# Side-chain changes in a nanobody modelled against a SUKH-1 protein

The target was an SMI1/KNR4 family (SUKH-1) protein from Selenomonas ruminantium.

Target sequence: MNYMELLDVNNGISDDVITAVEKEMKIKFPKEYRDFMLKYNGCEGEIGQLSYISMWKIEELEELNKSYSVEEFTPNFVYFGSDGGDMAYAFDFSAGEVSYIEFPFMSIDESDKEVLGATLDEFFMTLYKRR

Starting nanobody sequence: QVQLVESGGGLVQPRGSLRLSCAASGFTGSLLIASWYRQAPGKEREMVSTIFPALGKTNYSDSVKGRFTISRDNAKNTVYLHMNSLKPEDTAVYYCNAKFPGGFPWGQGTQVTVSS

Predicted structure:
């Protein structure tokens, strides 16, 4: 996890809070994301040479997803962060396995996504390696 | 149904200023996200500025940073683009695109012409 040395991280969150958010949003978070949030409830900073990540605190996810009407416009996605600019980072539940994607905040066409990884580690590494 | 109407365009001298408005009607919730785009003749539509109320952030294209400011008036459900230090290359039709609960409309556009 070399990329974590450059990120500002939060204290972890309890399993009960994560489970409560899953029930409220009617989703199941990927295992790696859940394990990460137990250690670090979100993070923020530059990753690699060209990328920025703001991974939101888990207790903010429901309100932020409602604030962007994500369920209405892109029902297969749940946003969990942003690049500090025009792109959201999201879970894509459209397939049997959840993937980690990048998606424009100003889009409603799910095909505009870019898949960044099948695991959280792949997601971070993709952002880290961008040139 | 949500509708957006842009206004405030016109003919202006170089280094002049304009304020564009994007008035929303027919919606039942708060503005979620709004962007201003522009399209000059023979060019592709390009993003100018975006406002993210829930994140408390604004973004600008490099070509307008320091000269343009996006803002909103919650009470009037209106998004503004304050344009200062205008240049001939700012000549374009300016469009508002905004997401509200129940809709993600485009406005019809307003012409801005900066004399050369």
């Amino acid at each position: 996890m070399n990329y974590m040395e450059l990120l500002d991280v939060n204290n972890g969150i309890s399993d009960d809070v994560i489970t409560a958010v899953e029930k409220e949003m009617k989703i199941k978070f990927p295992k790696e994301y859940r394990d990460f949030m137990l250690k670090y409830n979100g993070c923020e900073g530059e990753i690699g040479q060209l990328s920025y990540i703001s991974m939101w605190k888990i207790e903010e996810l429901e309100e932020l997803n409602k604030s962007y009407s994500v369920e209405e416009f892109t029902p297969n996605f749940v946003y969990f962060g942003s690049d500090g600019g025009d792109m959201a980072y999201a879970f894509d539940f459209s397939a049997g396995e959840v993937s980690y994607i990048e998606f424009p905040f100003m889009s409603i066409d799910e095909s505009d996504k870019e898949v960044l990884g099948a695991t959280l580690d792949e997601f971070f590494m993709t952002l880290y390696k961008r040139r | 149904q949500v509708q957006l109407v842009e206004s405030g365009g016109g003919l202006v001298q170089p280094r002049g200023s304009l304020r564009l408005s994007c008035a929303a009607s027919g919606f039942t919730g708060s503005l979620l996200i709004a962007s201003w785009y522009r399209q000059a003749p023979g060019k592709e539509r390009e993003m100018v500025s975006t406002i993210f109320p829930a994140l408390g952030k604004t973004n600008y294209s490099d070509s307008v940073k320091g000269r343009f400011t996006i803002s909103r008036d919650n009470a009037k459900n209106t998004v503004y683009l304050h344009m200062n230090s205008l240049k001939p290359e700012d000549t374009a039709v300016y469009y508002c695109n905004a997401k509200f609960p129940g809709g993600f409309p485009w406005g019809q556009g307003t012409q801005v012409t900066v004399s050369s």

All structures were computed, and the binding outcomes drawn from them are predictions rather than measurements.

## The binder's loops around target Tyr68, Asp86 and Met106

Trial 1 put glycine in place of Ala54 and asparagine in place of Phe104 in the binder (numbered sequentially along the chain). The pair was predicted to be very harmful relative to the reference, the best design so far and initially the starting one. Ala54 had rested against target Tyr68, and Phe104 against target Phe73, Met106, Ser107 and Ile108. The variant could not be placed reliably, perhaps because both changes removed nonpolar surface.

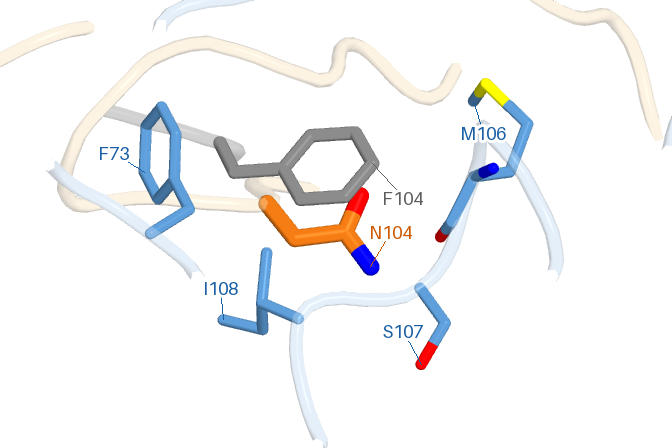
Asparagine in place of Phe104, overlaid on the reference pose near target Phe73, Met106 and Ile108, with the old side chain gray, the new one orange and the target blue. Throughout, dashed lines are the polar contacts of just the one model drawn; a bond that most other predictions lack is treated as absent in the text.

In trial 2, alanine in place of Asn59 had a strongly negative predicted effect. This CDR2 asparagine had formed a hydrogen bond with target Asp86, and without it no dependable complex emerged. A methyl group apparently could not stand in for the polar amide beside this target loop.

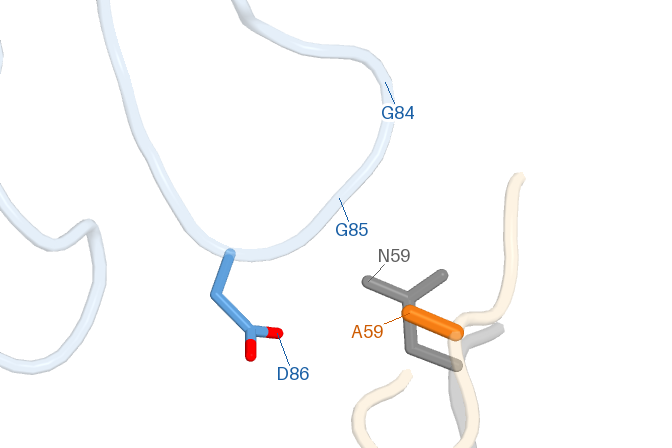
Alanine in place of Asn59, near target Gly84, Gly85 and Asp86.

Trial 3, with leucine in place of Ile33 and tyrosine in place of Phe52, was predicted to be harmful. In CDR1, Leu33 kept the contacts with target Phe105 and Met106 and added Tyr68. In CDR2, Tyr52 stayed against target Phe105 and gained a hydrogen bond to Asp86. Binder Phe104 lost target Ser107, but the contacts did not clearly explain the decline.

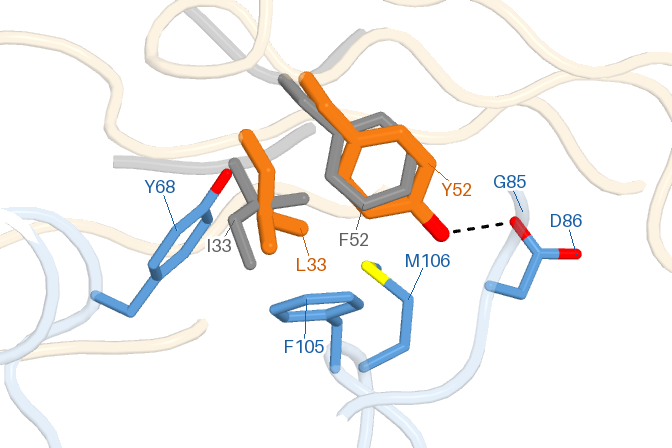
Leucine in place of Ile33 and tyrosine in place of Phe52, with target Tyr68, Asp86, Phe105 and Met106.

Trial 4 used isoleucine in place of Leu32 and leucine in place of Phe104. The predicted effect was positive, and this design became the reference. Leu32 had only grazed target residues 67 to 69, whereas Ile32 settled against Tyr68. In CDR3, Leu104 gave up target Phe73 but kept Met106, Ser107 and Ile108, suggesting that this largely nonpolar patch did not require a ring. Binder Lys99 gained a hydrogen bond to the backbone of target Ser107, while binder Ser35 lost target Met106.

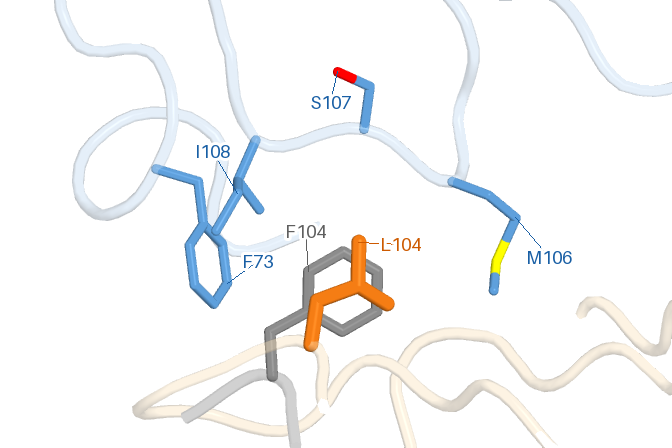
Leucine in place of Phe104, with target Phe73, Met106, Ser107 and Ile108.

In trial 5, valine in place of both Pro53 and Ala54 was predicted to be harmless but no improvement, so the reference stood. Neither residue at position 53 touched the target consistently. Val54 added target Ser67 to the existing Tyr68 contact, and binder Phe52 reached target Asp86. Losses may have offset these gains: binder Leu55 traded target Trp56 and Tyr68 for Phe105, and binder Ile33 lost a contact that it had by then formed with target Tyr68.

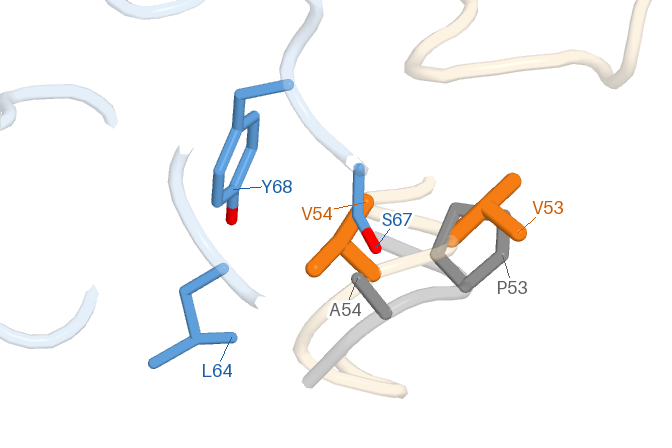
Valine in place of Pro53 and Ala54, near target Leu64, Ser67 and Tyr68.

Trial 6 combined tyrosine in place of Phe52 with aspartate in place of Asn97, and the predicted effect was strongly negative. The original residues had touched target Phe105 and Met106, respectively, and the variant's position was uncertain. Burying a charge beside methionine could be costly, although the tyrosine may also have contributed.

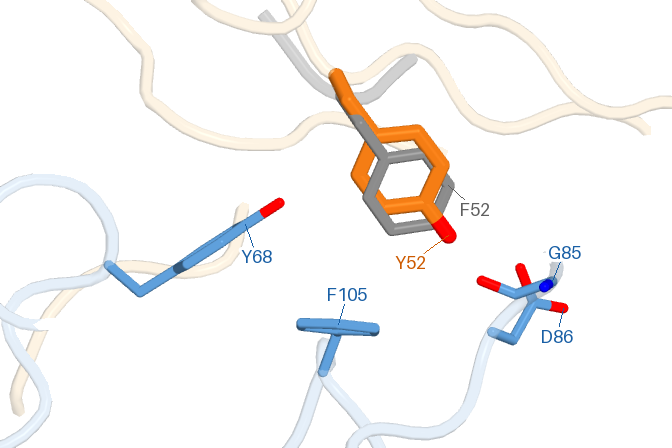
Tyrosine in place of Phe52, overlaid on the reference pose near target Tyr68, Asp86 and Phe105.

## CDR3 and target Glu72 and Phe73

In trial 7, leucine in place of Ile32 and glycine in place of Lys99 were together predicted to be very harmful. Ile32 had contacted target Tyr68, while Lys99 had lain against target Phe73 and hydrogen-bonded to the backbone of Phe105 and Ser107. Glycine offers neither lysine's hydrocarbon stem nor its amino group, which may explain why no convincing complex formed.

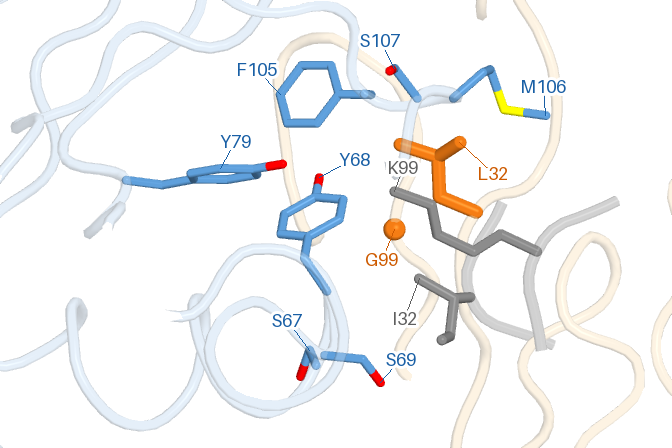
Leucine in place of Ile32 and glycine in place of Lys99, with target Tyr68, Phe105 and Ser107.

Trial 8 introduced phenylalanine in place of Lys99 and glutamine in place of Gly102, with a strongly negative predicted effect. The binder had no reliable placement. A phenyl ring cannot donate lysine's hydrogen bonds, and glutamine may have disturbed the loop shape that let the Gly102 backbone bond to target Glu72.

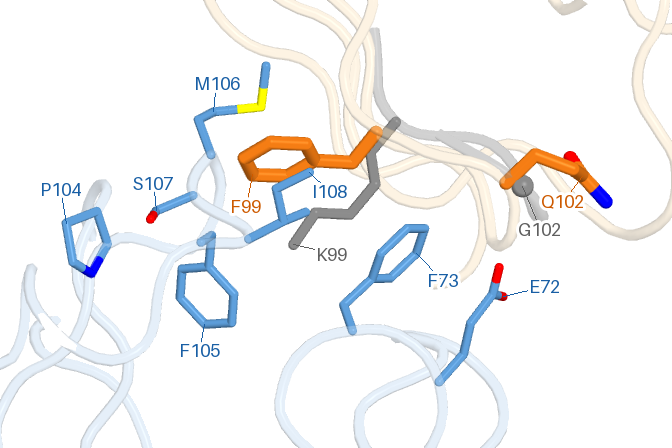
Phenylalanine in place of Lys99 and glutamine in place of Gly102, overlaid on the reference pose near target Glu72, Phe73, Phe105 and Ser107.

## Around target Tyr68, Gly85 and Phe105

Trial 9, with valine in place of Ile33 and histidine in place of Phe52, was predicted to be helpful, and both changes were carried forward. Val33 kept target Phe105 and Met106 but no longer reached Tyr68. His52 remained against target Phe105 while adding hydrogen bonds to Tyr68 and the Gly85 backbone. Binder Ser35 regained target Met106, and framework Met47 met target Asp86. A compact ring with two polar nitrogens plausibly suited this mixed surface, though neither change was tested alone.

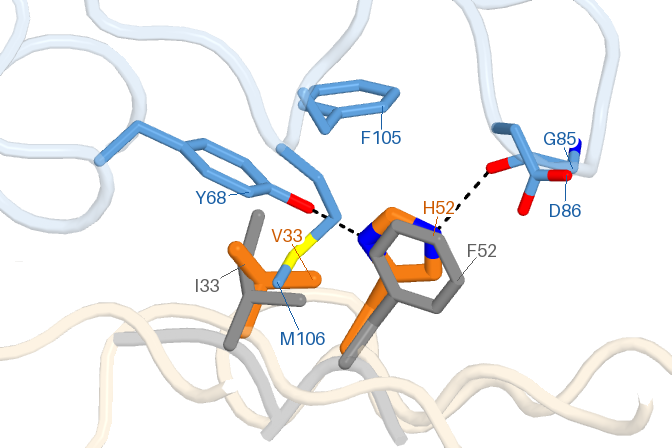
Valine in place of Ile33 and histidine in place of Phe52, with target Tyr68, Gly85, Phe105 and Met106.

For trial 10, phenylalanine in place of Val33 and glutamate in place of Asn59 gave a strongly negative predicted effect. Phe33 touched the same target residues as valine, but Glu59 only skimmed target Gly84 and Gly85, whereas the reference's Asn59 sat against Gly85. The Ser35 and Met47 contacts gained in trial 9 disappeared. Crowding by the ring or repulsion from target Asp86 could have been responsible.

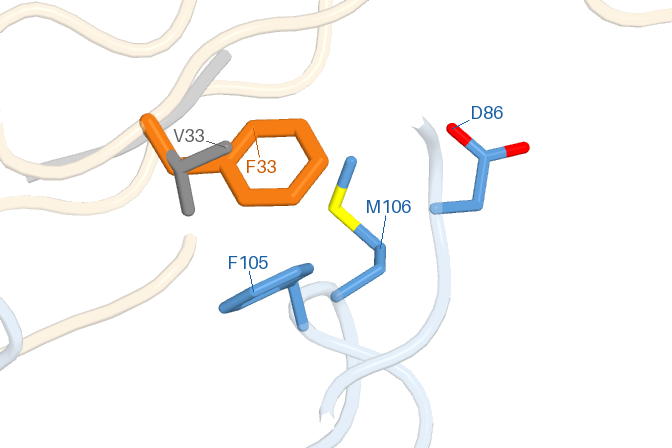
Phenylalanine in place of Val33, with target Asp86, Phe105 and Met106.

In trial 11, glutamine in place of Ala54 was predicted to be very harmful. Gln54 retained target Tyr68, reached Ser67 and hydrogen-bonded to its backbone, so the contacts did not account for the result. Confining a long polar side chain may have cost more than the bond returned.

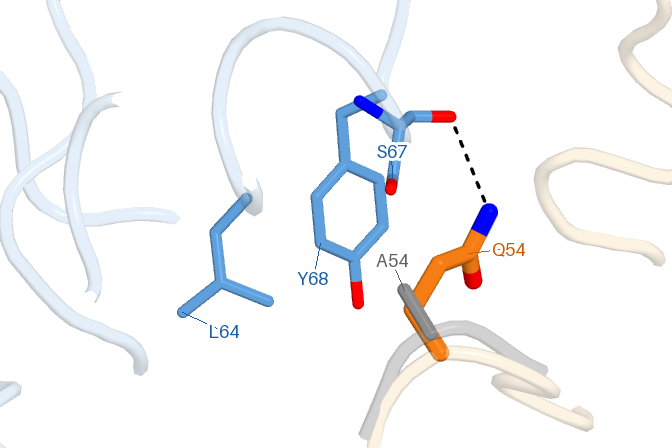
Glutamine in place of Ala54, with target Leu64, Ser67 and Tyr68.

Trial 12 paired serine in place of Ile32 with lysine in place of Asn59, and its predicted effect was strongly negative. No trustworthy arrangement was found. Serine offered target Tyr68 less nonpolar surface, and lysine may have been too long for the space beside target Gly85.

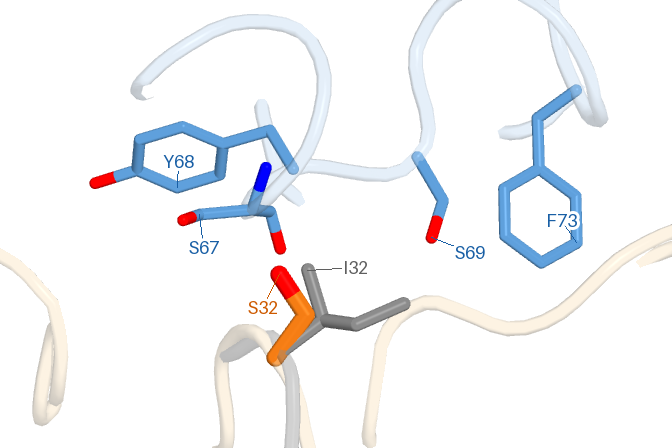
Serine in place of Ile32, overlaid on the reference pose near target Ser67, Tyr68 and Ser69.

In trial 13, leucine in place of both Ile32 and Gly103 was predicted to be very harmful. The complex was too uncertain to assign contacts. Leu32 had earlier made less contact with target Tyr68 than isoleucine did, while Gly103, which only brushed target Glu72 and Phe73, may have mattered for the shape of CDR3.

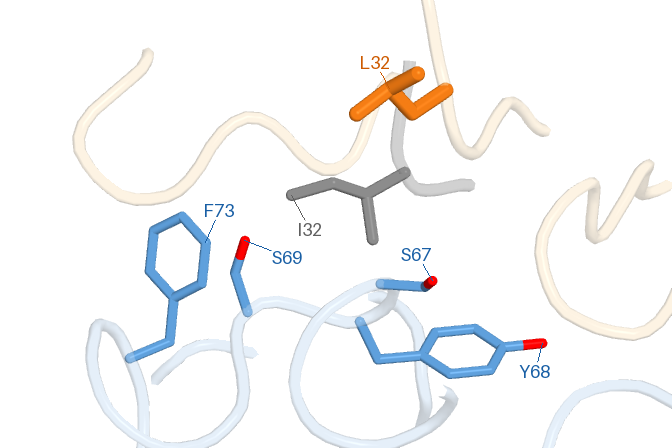
Leucine in place of Ile32, overlaid on the reference pose near target Tyr68 and Phe73.

Trial 14 put leucine in place of Ile32 and glutamine in place of Val33, with a strongly negative predicted effect. The binder again found no dependable position. Besides any loosening at target Tyr68, an amide was probably a poor substitute for valine against nonpolar target Phe105 and Met106.

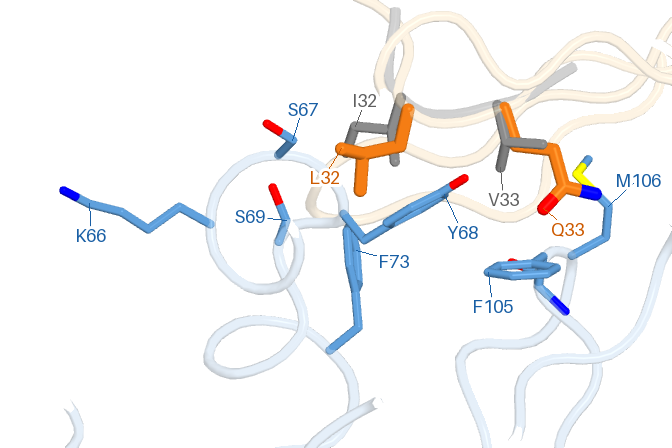
Leucine in place of Ile32 and glutamine in place of Val33, overlaid on the reference pose near target Tyr68, Phe105 and Met106.

## Around target Glu72, Met106 and Asp86

In trial 15, lysine in place of both Gly102 and Gly103 was predicted to be very harmful. Although target Glu72 offered an opposite charge, the variant could not be positioned with confidence. The glycines may have allowed a turn that presented the binder's backbone to that glutamate.

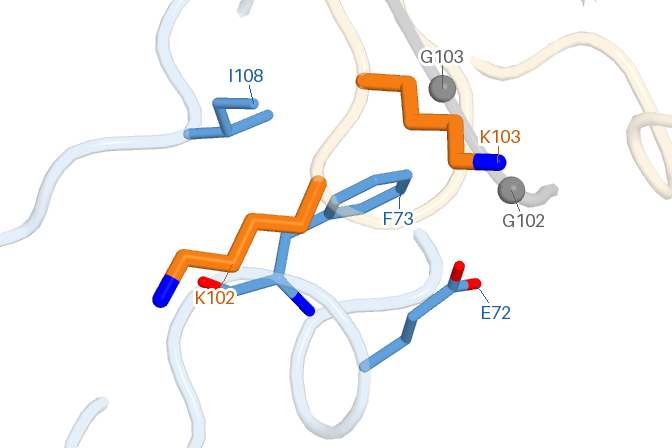
Lysine in place of Gly102 and Gly103, overlaid on the reference pose near target Glu72, Phe73 and Ile108.

Trial 16, glycine in place of Asn97, was predicted to be helpful and supplied the new reference. Asn97 had pressed against target Met106, which Gly97 scarcely reached, but binder framework residue Trp106 now made contact with it. Removing the amide apparently made room for a more hydrophobic partner.

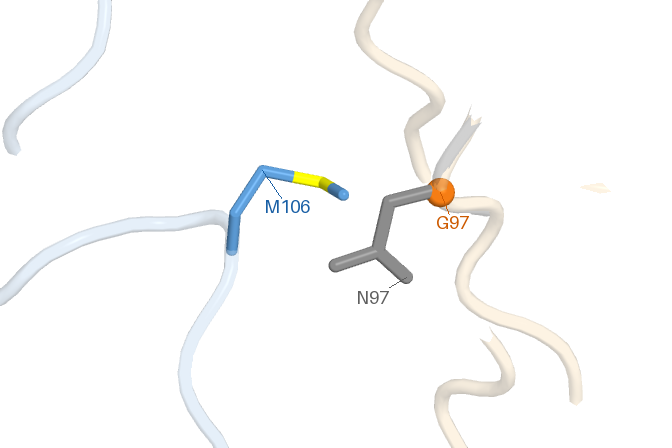
Glycine in place of Asn97, beside target Met106.

In trial 17, the predicted effect of phenylalanine in place of Ser35 and valine in place of Gly103 was strongly negative. Phe35 touched target Met106 as serine had, and Val103 only grazed target Phe73. Binder Val33, however, lost both target Phe105 and Met106, possibly because the bulky ring held the surfaces apart or valine reshaped CDR3.

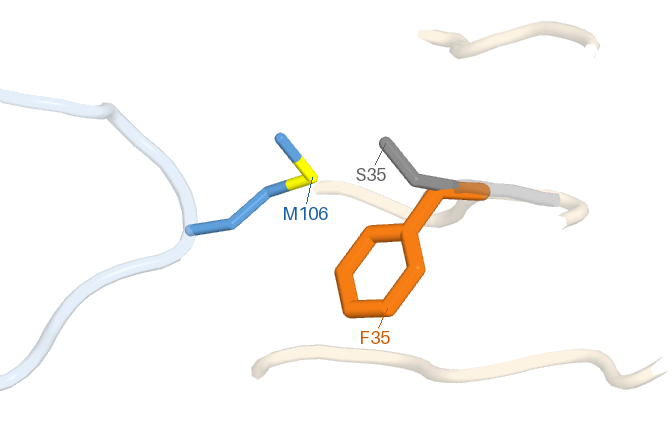
Phenylalanine in place of Ser35, beside target Met106.

Trial 18, with methionine in place of His52 and threonine in place of Asn59, was predicted to be harmful. Met52 kept target Phe105 but lacked histidine's hydrogen bonds to Tyr68 and Gly85. Thr59 stayed against target Gly85 and bonded to Asp86, and binder Val33 reached target Tyr68, but these gains seemingly did not compensate.

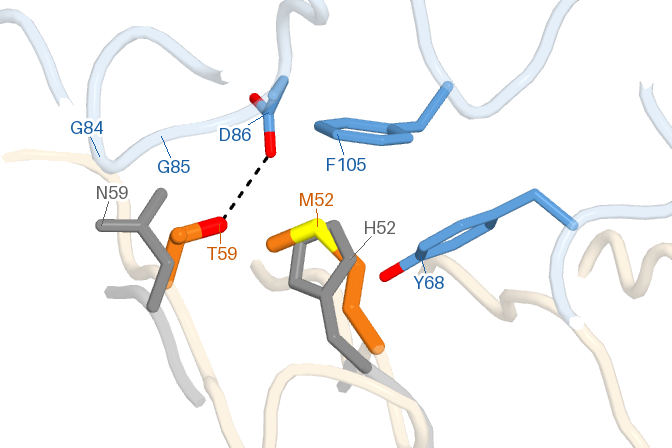
Methionine in place of His52 and threonine in place of Asn59, with target Tyr68, Gly85, Asp86 and Phe105.

## The whole interface

The best design came from trial 16 and carried Ile32, Val33, His52, Gly97 and Leu104. Its interface was modelled with confidence, and the combined predicted effect relative to the start was strongly positive.

Final nanobody sequence: QVQLVESGGGLVQPRGSLRLSCAASGFTGSLIVASWYRQAPGKEREMVSTIHPALGKTNYSDSVKGRFTISRDNAKNTVYLHMNSLKPEDTAVYYCGAKFPGGLPWGQGTQVTVSS

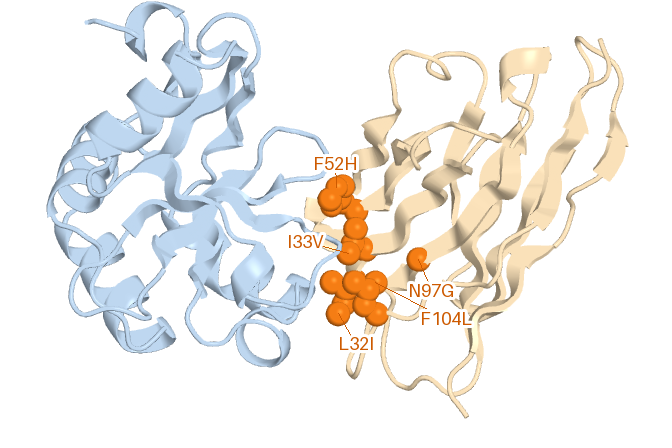
The final complex, with the target pale blue, the binder pale orange and side chains that differ from the start as orange spheres.

The predictions favored moderately sized aliphatic side chains on the target's nonpolar surface: binder Ile32 against target Tyr68, Val33 against target Phe105 and Met106, and Leu104 along target residues 106 to 108. Binder Ala54 and Leu55 also covered target Tyr68. Around target Met106, they favored small residues at binder positions 35 and 97, with room for binder Trp106.

The favored polar residues were binder His52, bridging target Tyr68 and Gly85, Asn59 beside target Gly85, and Lys99, bonded to the target backbone at Phe105 and Ser107. Binder Thr50 and the Gly102 backbone added hydrogen bonds to target Asp86 and Glu72, respectively.

Single changes argued against alanine at binder position 59 and glutamine at 54. Paired changes argued, less conclusively, against bulk at 33 or 35, polar residues at 32, 33 or 104, tyrosine or methionine at 52, charge at 59 or 97, and replacing Lys99, Gly102 or Gly103. An extra hydrogen bond did not by itself ensure better predicted binding.